Biochemist: How does a small protein grip a surface where acidic and basic side chains lie among exposed loop backbone and a few nonpolar groups? That is the problem posed by this site on the Inovirus-type Gp2 protein from Enterobacterales.

The target sequence is: MLINYPDESYNSSYLTIIHNVINDAINSLSRIIAIRVDLRFPYSSNDIPSNNKVMTRFIESFKAKLISDTRRKEKTWGRRLNNPLHYVWVREYGERNKQKHYHLLLLLNKDIYYTLGRYNESDNSLSSIIQSAWCSALNINYPANASLVHFTEHGKYYLDRNSPSFKQDVDSLLTRVKYLAKHHTKDYNDAYRSIGYSR

The starting minibinder is: SVRAALERKAARRGLTLDDLRKADPAGVERMERRVDELDATPLDTGDKLDALYDAVWDEGSEAEQEFVARAFAYDPDE

Here is the predicted structure of the unmutated complex.
């Protein structure tokens, strides 16, 4: 029986960044869907570089797909849509196998993306936009490799600035994403940072 | 239980633990041990499933990683 949990030491700078990204989303949107996403490499991948160029490509691809999706929805829904992208990602390594992976927190307009699925059959699902952006960043086929993107079981959170539970919901989100800032999964010994975020 | 929840997730994707057994018999034994250990903890089922997924990616074989990747794959038609 394991009664000893992982090291709970946190990077305070990362906690501040996470808090600031969540606050930026709250200031720009009244209703938010926050989504935890894990981004992984194929098992057969060899010599995965430690740099974060894959995340640069992912964010660029995801932003482009969001712009395209927004334009489609504006035509279909008949109105202008505010679809800003707020995010934080951290680079981590598995303790035993040393496999690089990324944890991602996305905060998006809940009025556009109610869930990871789609509002109707003519819409692209939010999950497919995320999955195809990751496959594009890896230069591998979608949908065959969509399972390299993992949506955690307790990985969706809703914030509504006008809800009586708003403060509790923000505290719950912060508690759930605090682990992104854990020291023991990070490698600080190279020239590359372990965190990226929207400004 | 964690085992029942895992089997339900896998079944939605047309998978069973027998598929893992065929690919990696030792892997199914490891998976069952992880399930038993997690069921002994006070976590809720969703947290247990997340912990199971993470454990497989940290220490599992290729067959185990492929199994959980497919079983936990998001179904946009849900």
């Amino acid at each position: 029986m394991l009664i000893n949990y992982p090291d709970e030491s946190y990077n305070s700078s990362y906690l501040t960044i996470i808090h600031n990204v969540i606050n930026d989303a709250i200031n720009s949107l009244s209703r938010i869907i926050a989504i935890r996403v894990d981004l992984r490499f194929p098992y057969s991948s060899n010599d995965i570089p430690s740099n974060n160029k894959v995340m640069t490509r992912f964010i660029e691809s995801f932003k482009a797909k969001l712009i395209s999706d927004t334009r489609r929805k504006e035509k279909t829904w008949g109105r202008r849509l505010n679809n800003p992208l707020h995010y934080v990602w951290v680079r981590e390594y598995g303790e035993r196998n040393k496999q690089k992976h990324y944890h991602l927190l996305l905060l998006l307009n809940k009025d556009i993306y109610y869930t990871l699925g789609r509002y109707n059959e003519s819409d692209n699902s939010l999950s497919s936009i995320i999955q195809s952006a990751w496959c594009s960043a890896l230069n591998i086929n979608y949908p065959a490799n969509a399972s390299l993107v993992h949506f955690t079981e307790h990985g969706k959170y809703y914030l509504d600035r006008n809800s009586p539970s708003f403060k509790q919901d923000v505290d719950s989100l912060l508690t759930r994403v605090k682990y992104l800032a854990k020291h023991h999964t990070k490698d600080y010994n190279d020239a590359y940072r372990s965190i990226g975020y929207s400004r | 239980s964690v085992r029942a929840a895992l089997e339900r997730k896998a079944a939605r994707r047309g998978l069973t633990l027998d598929d893992l057994r065929k690919a990696d018999p030792a892997g199914v034994e490891r998976m069952e041990r992880r399930v038993d250990e997690l069921d002994a903890t006070p976590l809720d089922t969703g947290d247990k499933l997340d912990a199971l997924y993470d454990a497989v990616w940290d220490e599992g074989s290729e067959a185990e990683q492929e199994f959980v990747a497919r079983a936990f794959a998001y179904d946009p038609d849900e």

Structural biologist: It has to repay the cost of stripping water from polar groups by giving them suitable partners. Every structure and effect we discuss is computed, and none is confirmed by experiment. Mutations are always in the binder, and each variant is compared with the parent sequence, the best design so far.

Biochemist: Binder Tyr53 rests against target Arg40 and His150, while Ala73 grazes target Ser147. Is binding worse or better with Y53Q/A73V?

Structural biologist: Worse, by prediction, and the binder has no reliable placement. Glutamine may not make up for the lost tyrosine contacts, though the valine could also contribute.

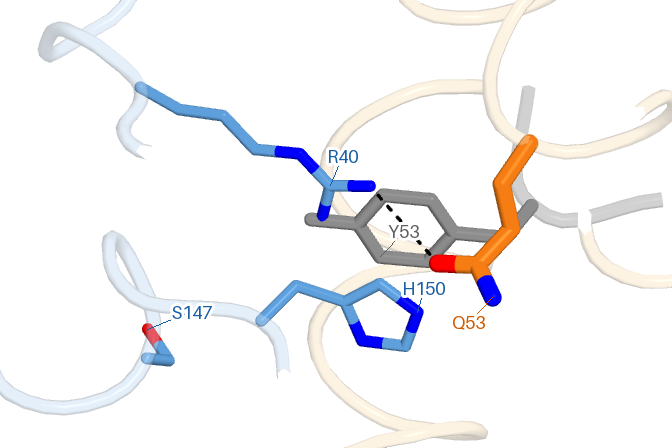
Y53Q near target Arg40, Ser147 and His150, with the old side chain gray, the new one orange and target residues blue. These views use one predicted model apiece and draw its polar contacts as dashes; the text follows the consensus of the predictions, so the two can differ.

Biochemist: Binder Trp57 lies against target Arg40. Binder Tyr74 meets target Leu116, Ser127 and Phe151 and hydrogen-bonds to the Gly117 backbone. Suppose W57Y/Y74F were present. Would this be a poorer binder?

Structural biologist: No, it is predicted to be better, and becomes the parent sequence. Both rings keep their packing partners, and binder Asp58 gains a hydrogen bond to the target's Asn97 backbone. The bond to Gly117 is lost and seems dispensable, but neither mutation can take sole credit.

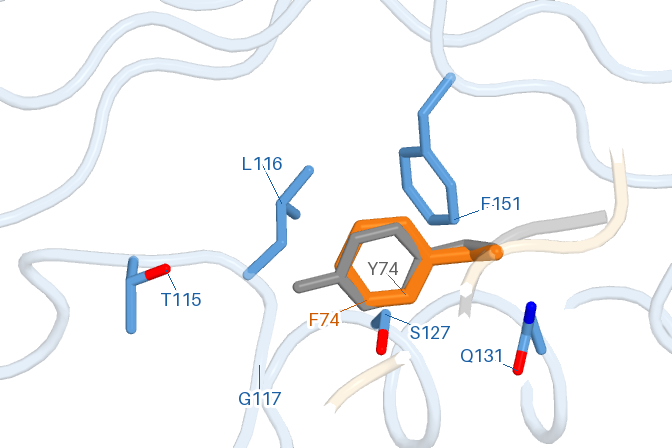
Y74F beside target Leu116, Gly117, Ser127 and Phe151.

Biochemist: Binder Lys9 and Asp47 form salt bridges with target Glu153 and Arg176, and binder Tyr57 contacts target Arg40. Does K9Y/D47A/Y57K hold on more tightly?

Structural biologist: Seemingly not; its modelled grip loosens greatly, with no dependable pose. Removing both salt bridges while placing a positive charge near Arg40 is a plausible cause.

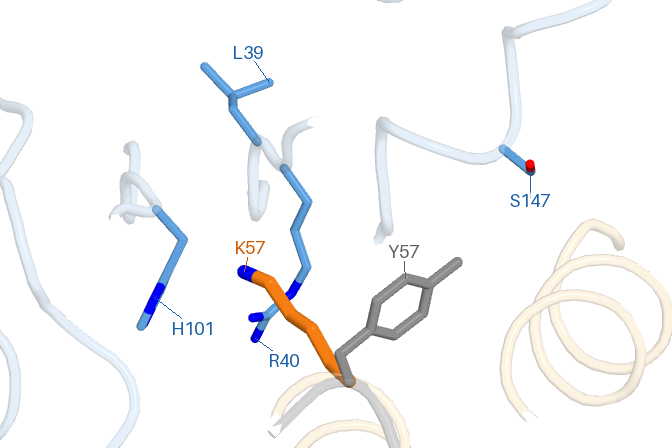
Y57K, laid onto the parent's pose, with target Leu39, Arg40, His101 and Ser147.

Biochemist: Binder Asp58 hydrogen-bonds to the backbone of target Glu95, Arg96 and Asn97. Binder Glu62 leans on target Tyr43, which binder Ser61 just brushes. Does D58L/S61D/E62D leave binding intact?

Structural biologist: No, predicted binding is severely impaired, and the arrangement is uncertain. A leucine side chain cannot accept hydrogen bonds from that loop, which may explain part of the loss.

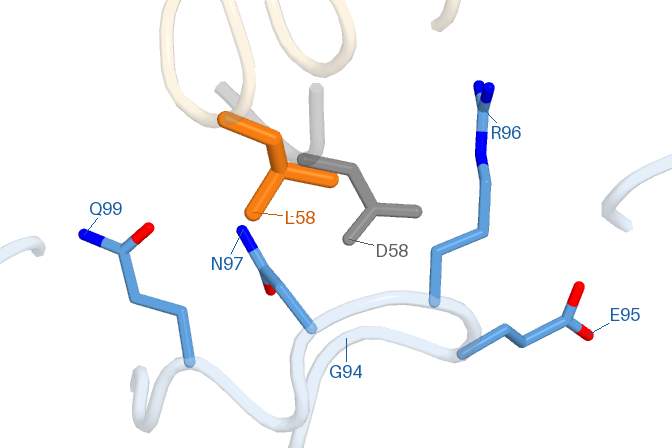
D58L at the target loop containing Gly94, Glu95, Arg96 and Asn97.

Biochemist: Binder Lys9 pairs with target Glu153, and binder Phe74 nestles against target Leu116, Ser127 and Phe151. Would swapping the parent sequence for K9L/F74D improve our hit?

Structural biologist: No, a large computed setback, without a trustworthy complex. A carboxylate probably suits that largely nonpolar patch poorly, and leucine cannot keep the salt bridge.

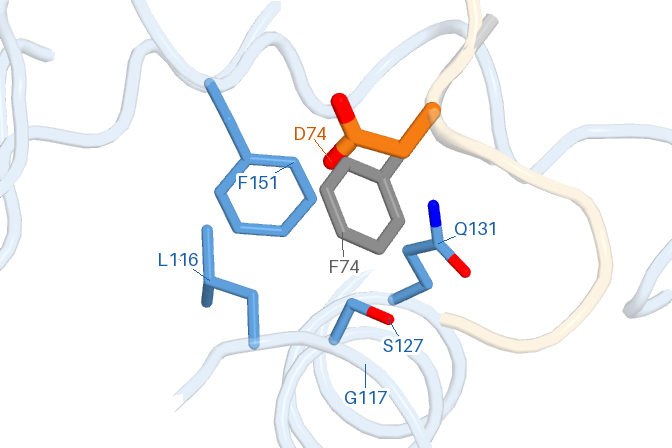
F74D, superimposed on the parent's pose, with target Leu116, Ser127 and Phe151.

Biochemist: In the binder's fourth helix, Tyr53 touches target Arg40 and His150, while Asp54 pairs with that arginine near target Asp38. Is binding worse or better with Y53H/D54N?

Structural biologist: Far worse in the prediction, which settles on no clear pose. Losing the salt bridge may outweigh any relief of repulsion from Asp38, though the histidine's effect cannot be separated.

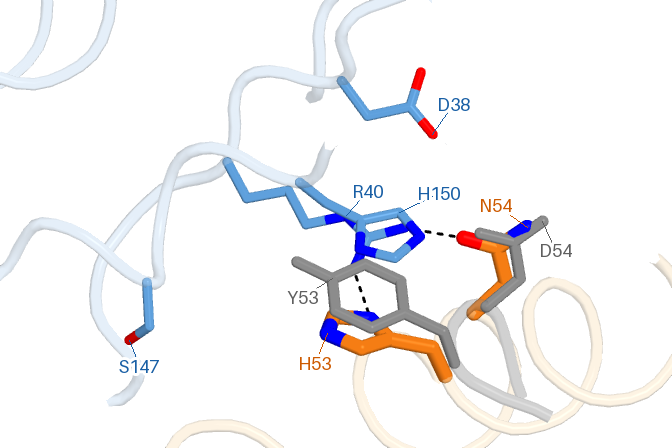
Y53H/D54N with target Asp38, Arg40, Ser147 and His150.

Biochemist: Binder Ala55 has no steady contact, while Tyr57 meets target Arg40 and Phe74 covers the target's Leu116 patch. Suppose A55G/Y57W/F74Y were present. Would the binder be poorer?

Structural biologist: Yes, it is expected to be poorer. The restored starting rings pack on the same partners, but binder Asp58 loses its packing on target Arg96 and some hydrogen bonding to Asn97. Glycine may also loosen the helix.

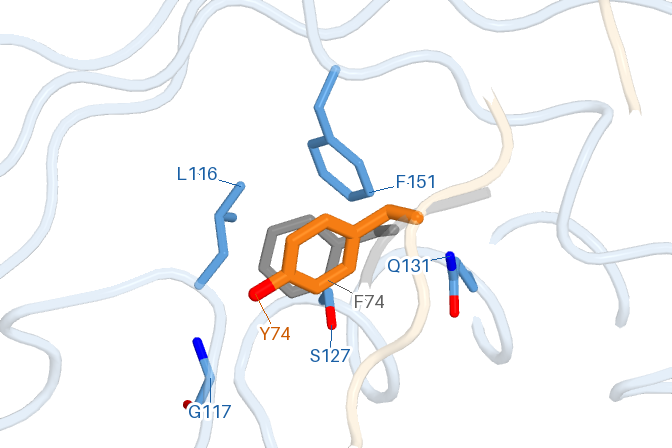
F74Y among target Leu116, Gly117, Ser127 and Phe151.

Biochemist: Binder Lys9 has its bridge to target Glu153, and binder Ala69 scarcely reaches target Ser147. Does K9Y/A69L hold on more tightly?

Structural biologist: Seemingly not; its predicted grip loosens. The tyrosine hydrogen-bonds to Glu153, and the leucine contacts target Ser147 and Leu148. Those gains may not offset losing the lysine's salt bridge and another between binder Asp77 and target Arg118.

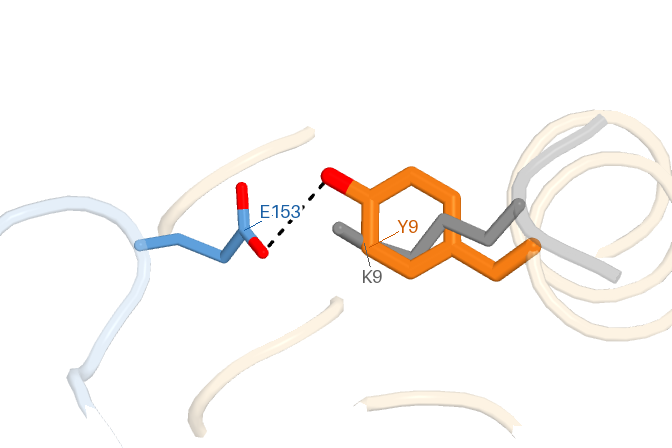
K9Y next to target Glu153.

Biochemist: In the binder's tail, Phe74 sits on the nonpolar patch and Pro76 against target Arg118. Does F74R/P76A leave binding intact?

Structural biologist: No, it badly impairs modelled binding. The new arginine touches target Leu116 and Phe151 and bonds to the Gly117 backbone, but the alanine hardly reaches Arg118, and binder Asp54 loses its bridge to target Arg40. Added hydrogen bonding apparently cannot compensate.

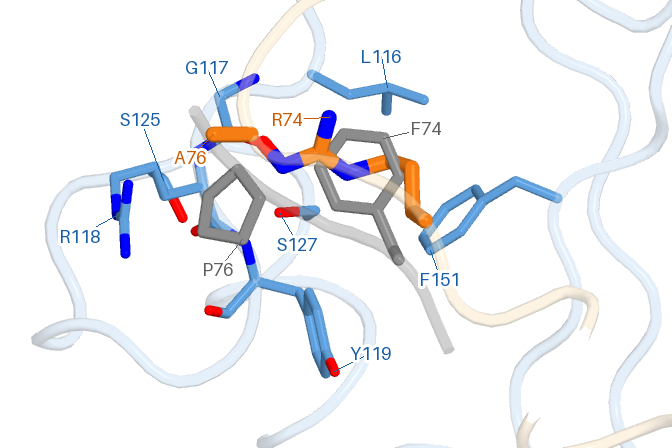
F74R/P76A with target Leu116, Gly117, Arg118 and Phe151.

Biochemist: Binder Glu59 pairs with target Arg96, and Phe74 spans target Leu116, Ser127 and Phe151. Would switching to E59D/F74Q improve our hit?

Structural biologist: No, a predicted setback. The aspartate keeps the salt bridge, but the glutamine retains only Phe151, and binder Asp77 loses its pairing with target Arg118. That suggests a less secure tail.

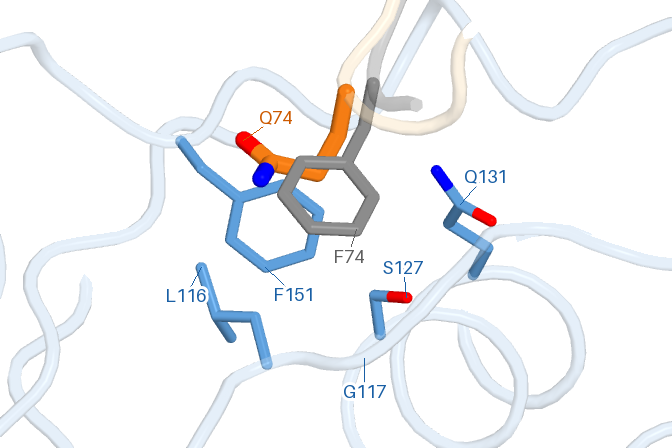
F74Q alongside target Leu116, Ser127 and Phe151.

Biochemist: Binder Leu49 rests on target Glu153, and Asp58 engages the target loop from Gly94 to Asn97. Is binding worse or better with L49N/D58L?

Structural biologist: Far worse, as computed, with no convincing placement. Lost hydrogen bonds to the loop are again a likely cause, although D58L again has company.

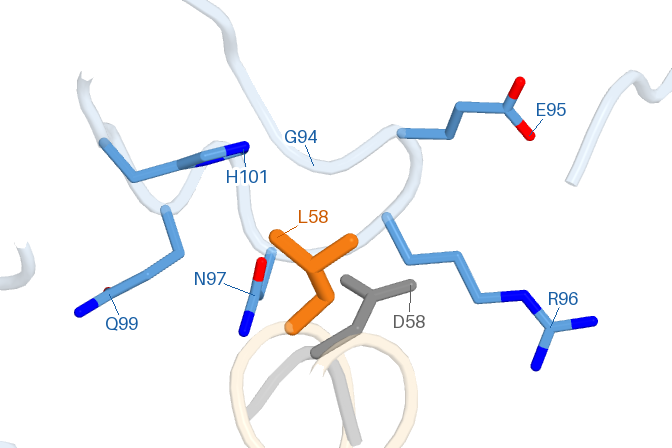
D58L with target Gly94, Glu95, Arg96, Asn97 and His101.

Biochemist: Binder Gly46 skims target Glu153 and His154, while binder Tyr57 and Gln65 contact target Arg40 and Tyr43, respectively. Suppose G46D/Y57L/Q65R were present. Would the binder be poorer?

Structural biologist: Yes, much poorer by prediction, and the pose is too uncertain to read. An added acid near Glu153 or the loss of the ring beside Arg40 could be responsible.

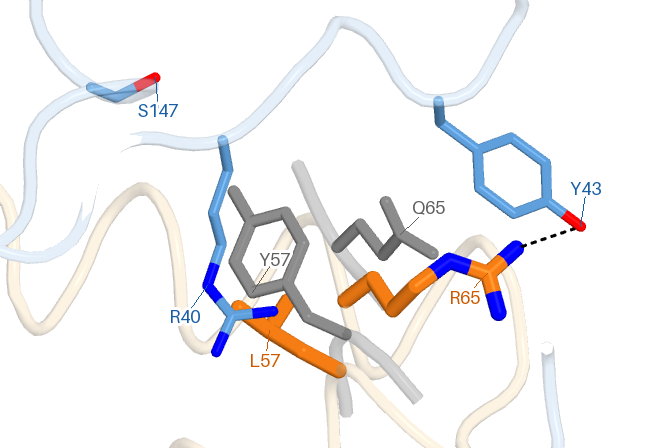
Y57L/Q65R with target Arg40, Tyr43 and Ser147.

Biochemist: Binder Val28 makes no lasting contact, Tyr53 lies on target Arg40 and His150, and Ala69 grazes target Ser147. Does V28A/Y53R/A69Q hold on more tightly?

Structural biologist: Seemingly yes, by a large predicted margin, and it becomes the parent sequence. Binder Arg53 forms a salt bridge with target Asp38 while still touching His150. Binder Gln69 hydrogen-bonds to target Ser147 and reaches Leu148. Binder Tyr57 now packs against and hydrogen-bonds to target His150, which binder Phe72 leaves. Better polar pairing probably helps, though no mutation is isolated.

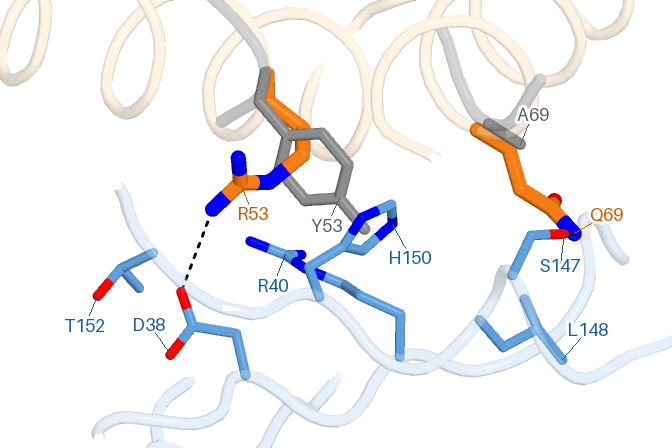
Y53R/A69Q with target Asp38, Arg40, Ser147, Leu148 and His150.

Biochemist: Binder Asp58 still bonds to the target loop's backbone, and Phe74 touches target Leu116, Gly117, Ser127 and Phe151. Does D58E/F74N leave binding intact?

Structural biologist: No, expected binding falls sharply, and the pose shifts. The glutamate lacks aspartate's side-chain bonds to the loop and approaches the like-charged target Glu92. The asparagine leaves the patch, only brushing target Tyr119. Both acid length and nonpolar packing may matter.

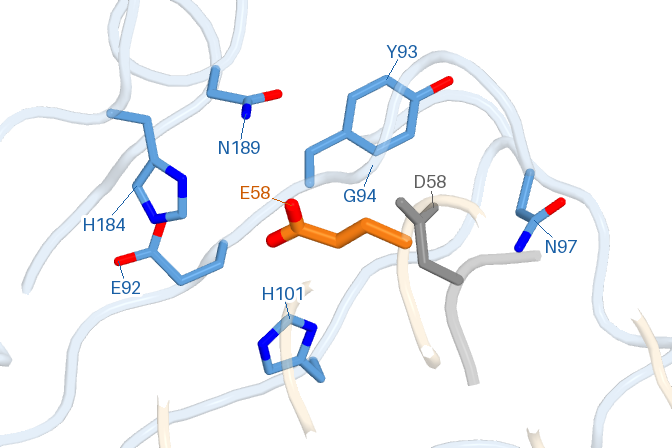
D58E with target Glu92, Gly94, Asn97, His101 and His184.

Biochemist: Neither Val2 nor Glu66 of the binder touches the target steadily. Would swapping the parent sequence for V2L/E66Q improve our hit?

Structural biologist: Yes, a predicted improvement, and both mutations are kept. Binder Leu2 still has no steady contact and Gln66 only grazes target Tyr43, so the contacts do not explain the gain.

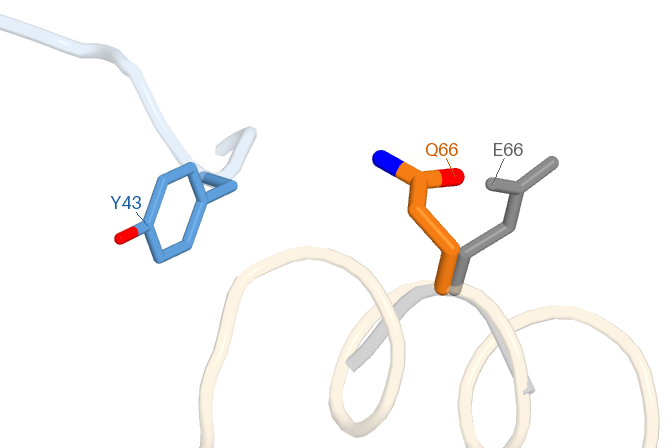
E66Q near target Tyr43.

Biochemist: Which design is best overall?

Structural biologist: That one, carrying V2L/V28A/Y53R/W57Y/E66Q/A69Q/Y74F. Its predicted binding is far better than the starting design's, and its interface is modelled with confidence.

Its sequence is: SLRAALERKAARRGLTLDDLRKADPAGAERMERRVDELDATPLDTGDKLDALRDAVYDEGSEAEQQFVQRAFAFDPDE

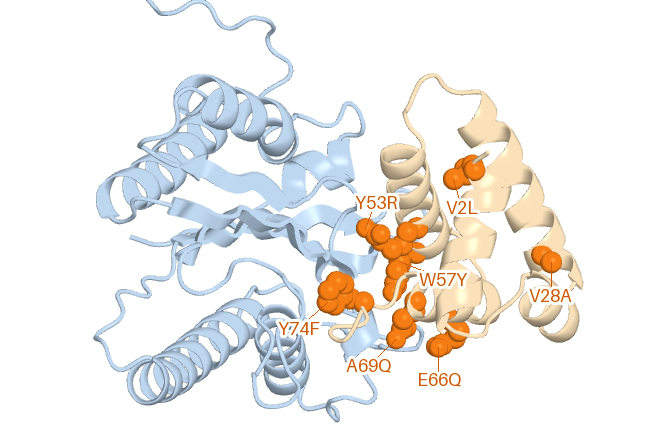
The final complex, with the target pale blue, the binder pale orange and side chains that differ from the start as orange spheres.

Biochemist: What does this target want from a binder?

Structural biologist: The mutations come in groups, so the lessons are inferences. The predictions favor a short acid at binder position 58 for the backbone of target Glu95 to Asn97, and phenylalanine at 74 for target Leu116 and Phe151. They also favor arginine at 53 for target Asp38, tyrosine at 57 for target Arg40 and His150, and glutamine at 69 for target Ser147.

Around these, binder Lys9, Asp47, Asp54, Glu59 and Asp77 pair with target Glu153, Arg176, Arg40, Arg96 and Arg118, respectively. The predictions disfavor variants that remove the charges at binder positions 9, 47 or 54, put leucine or glutamate at 58, drop the ring at 57, or place a polar or charged side chain at 74.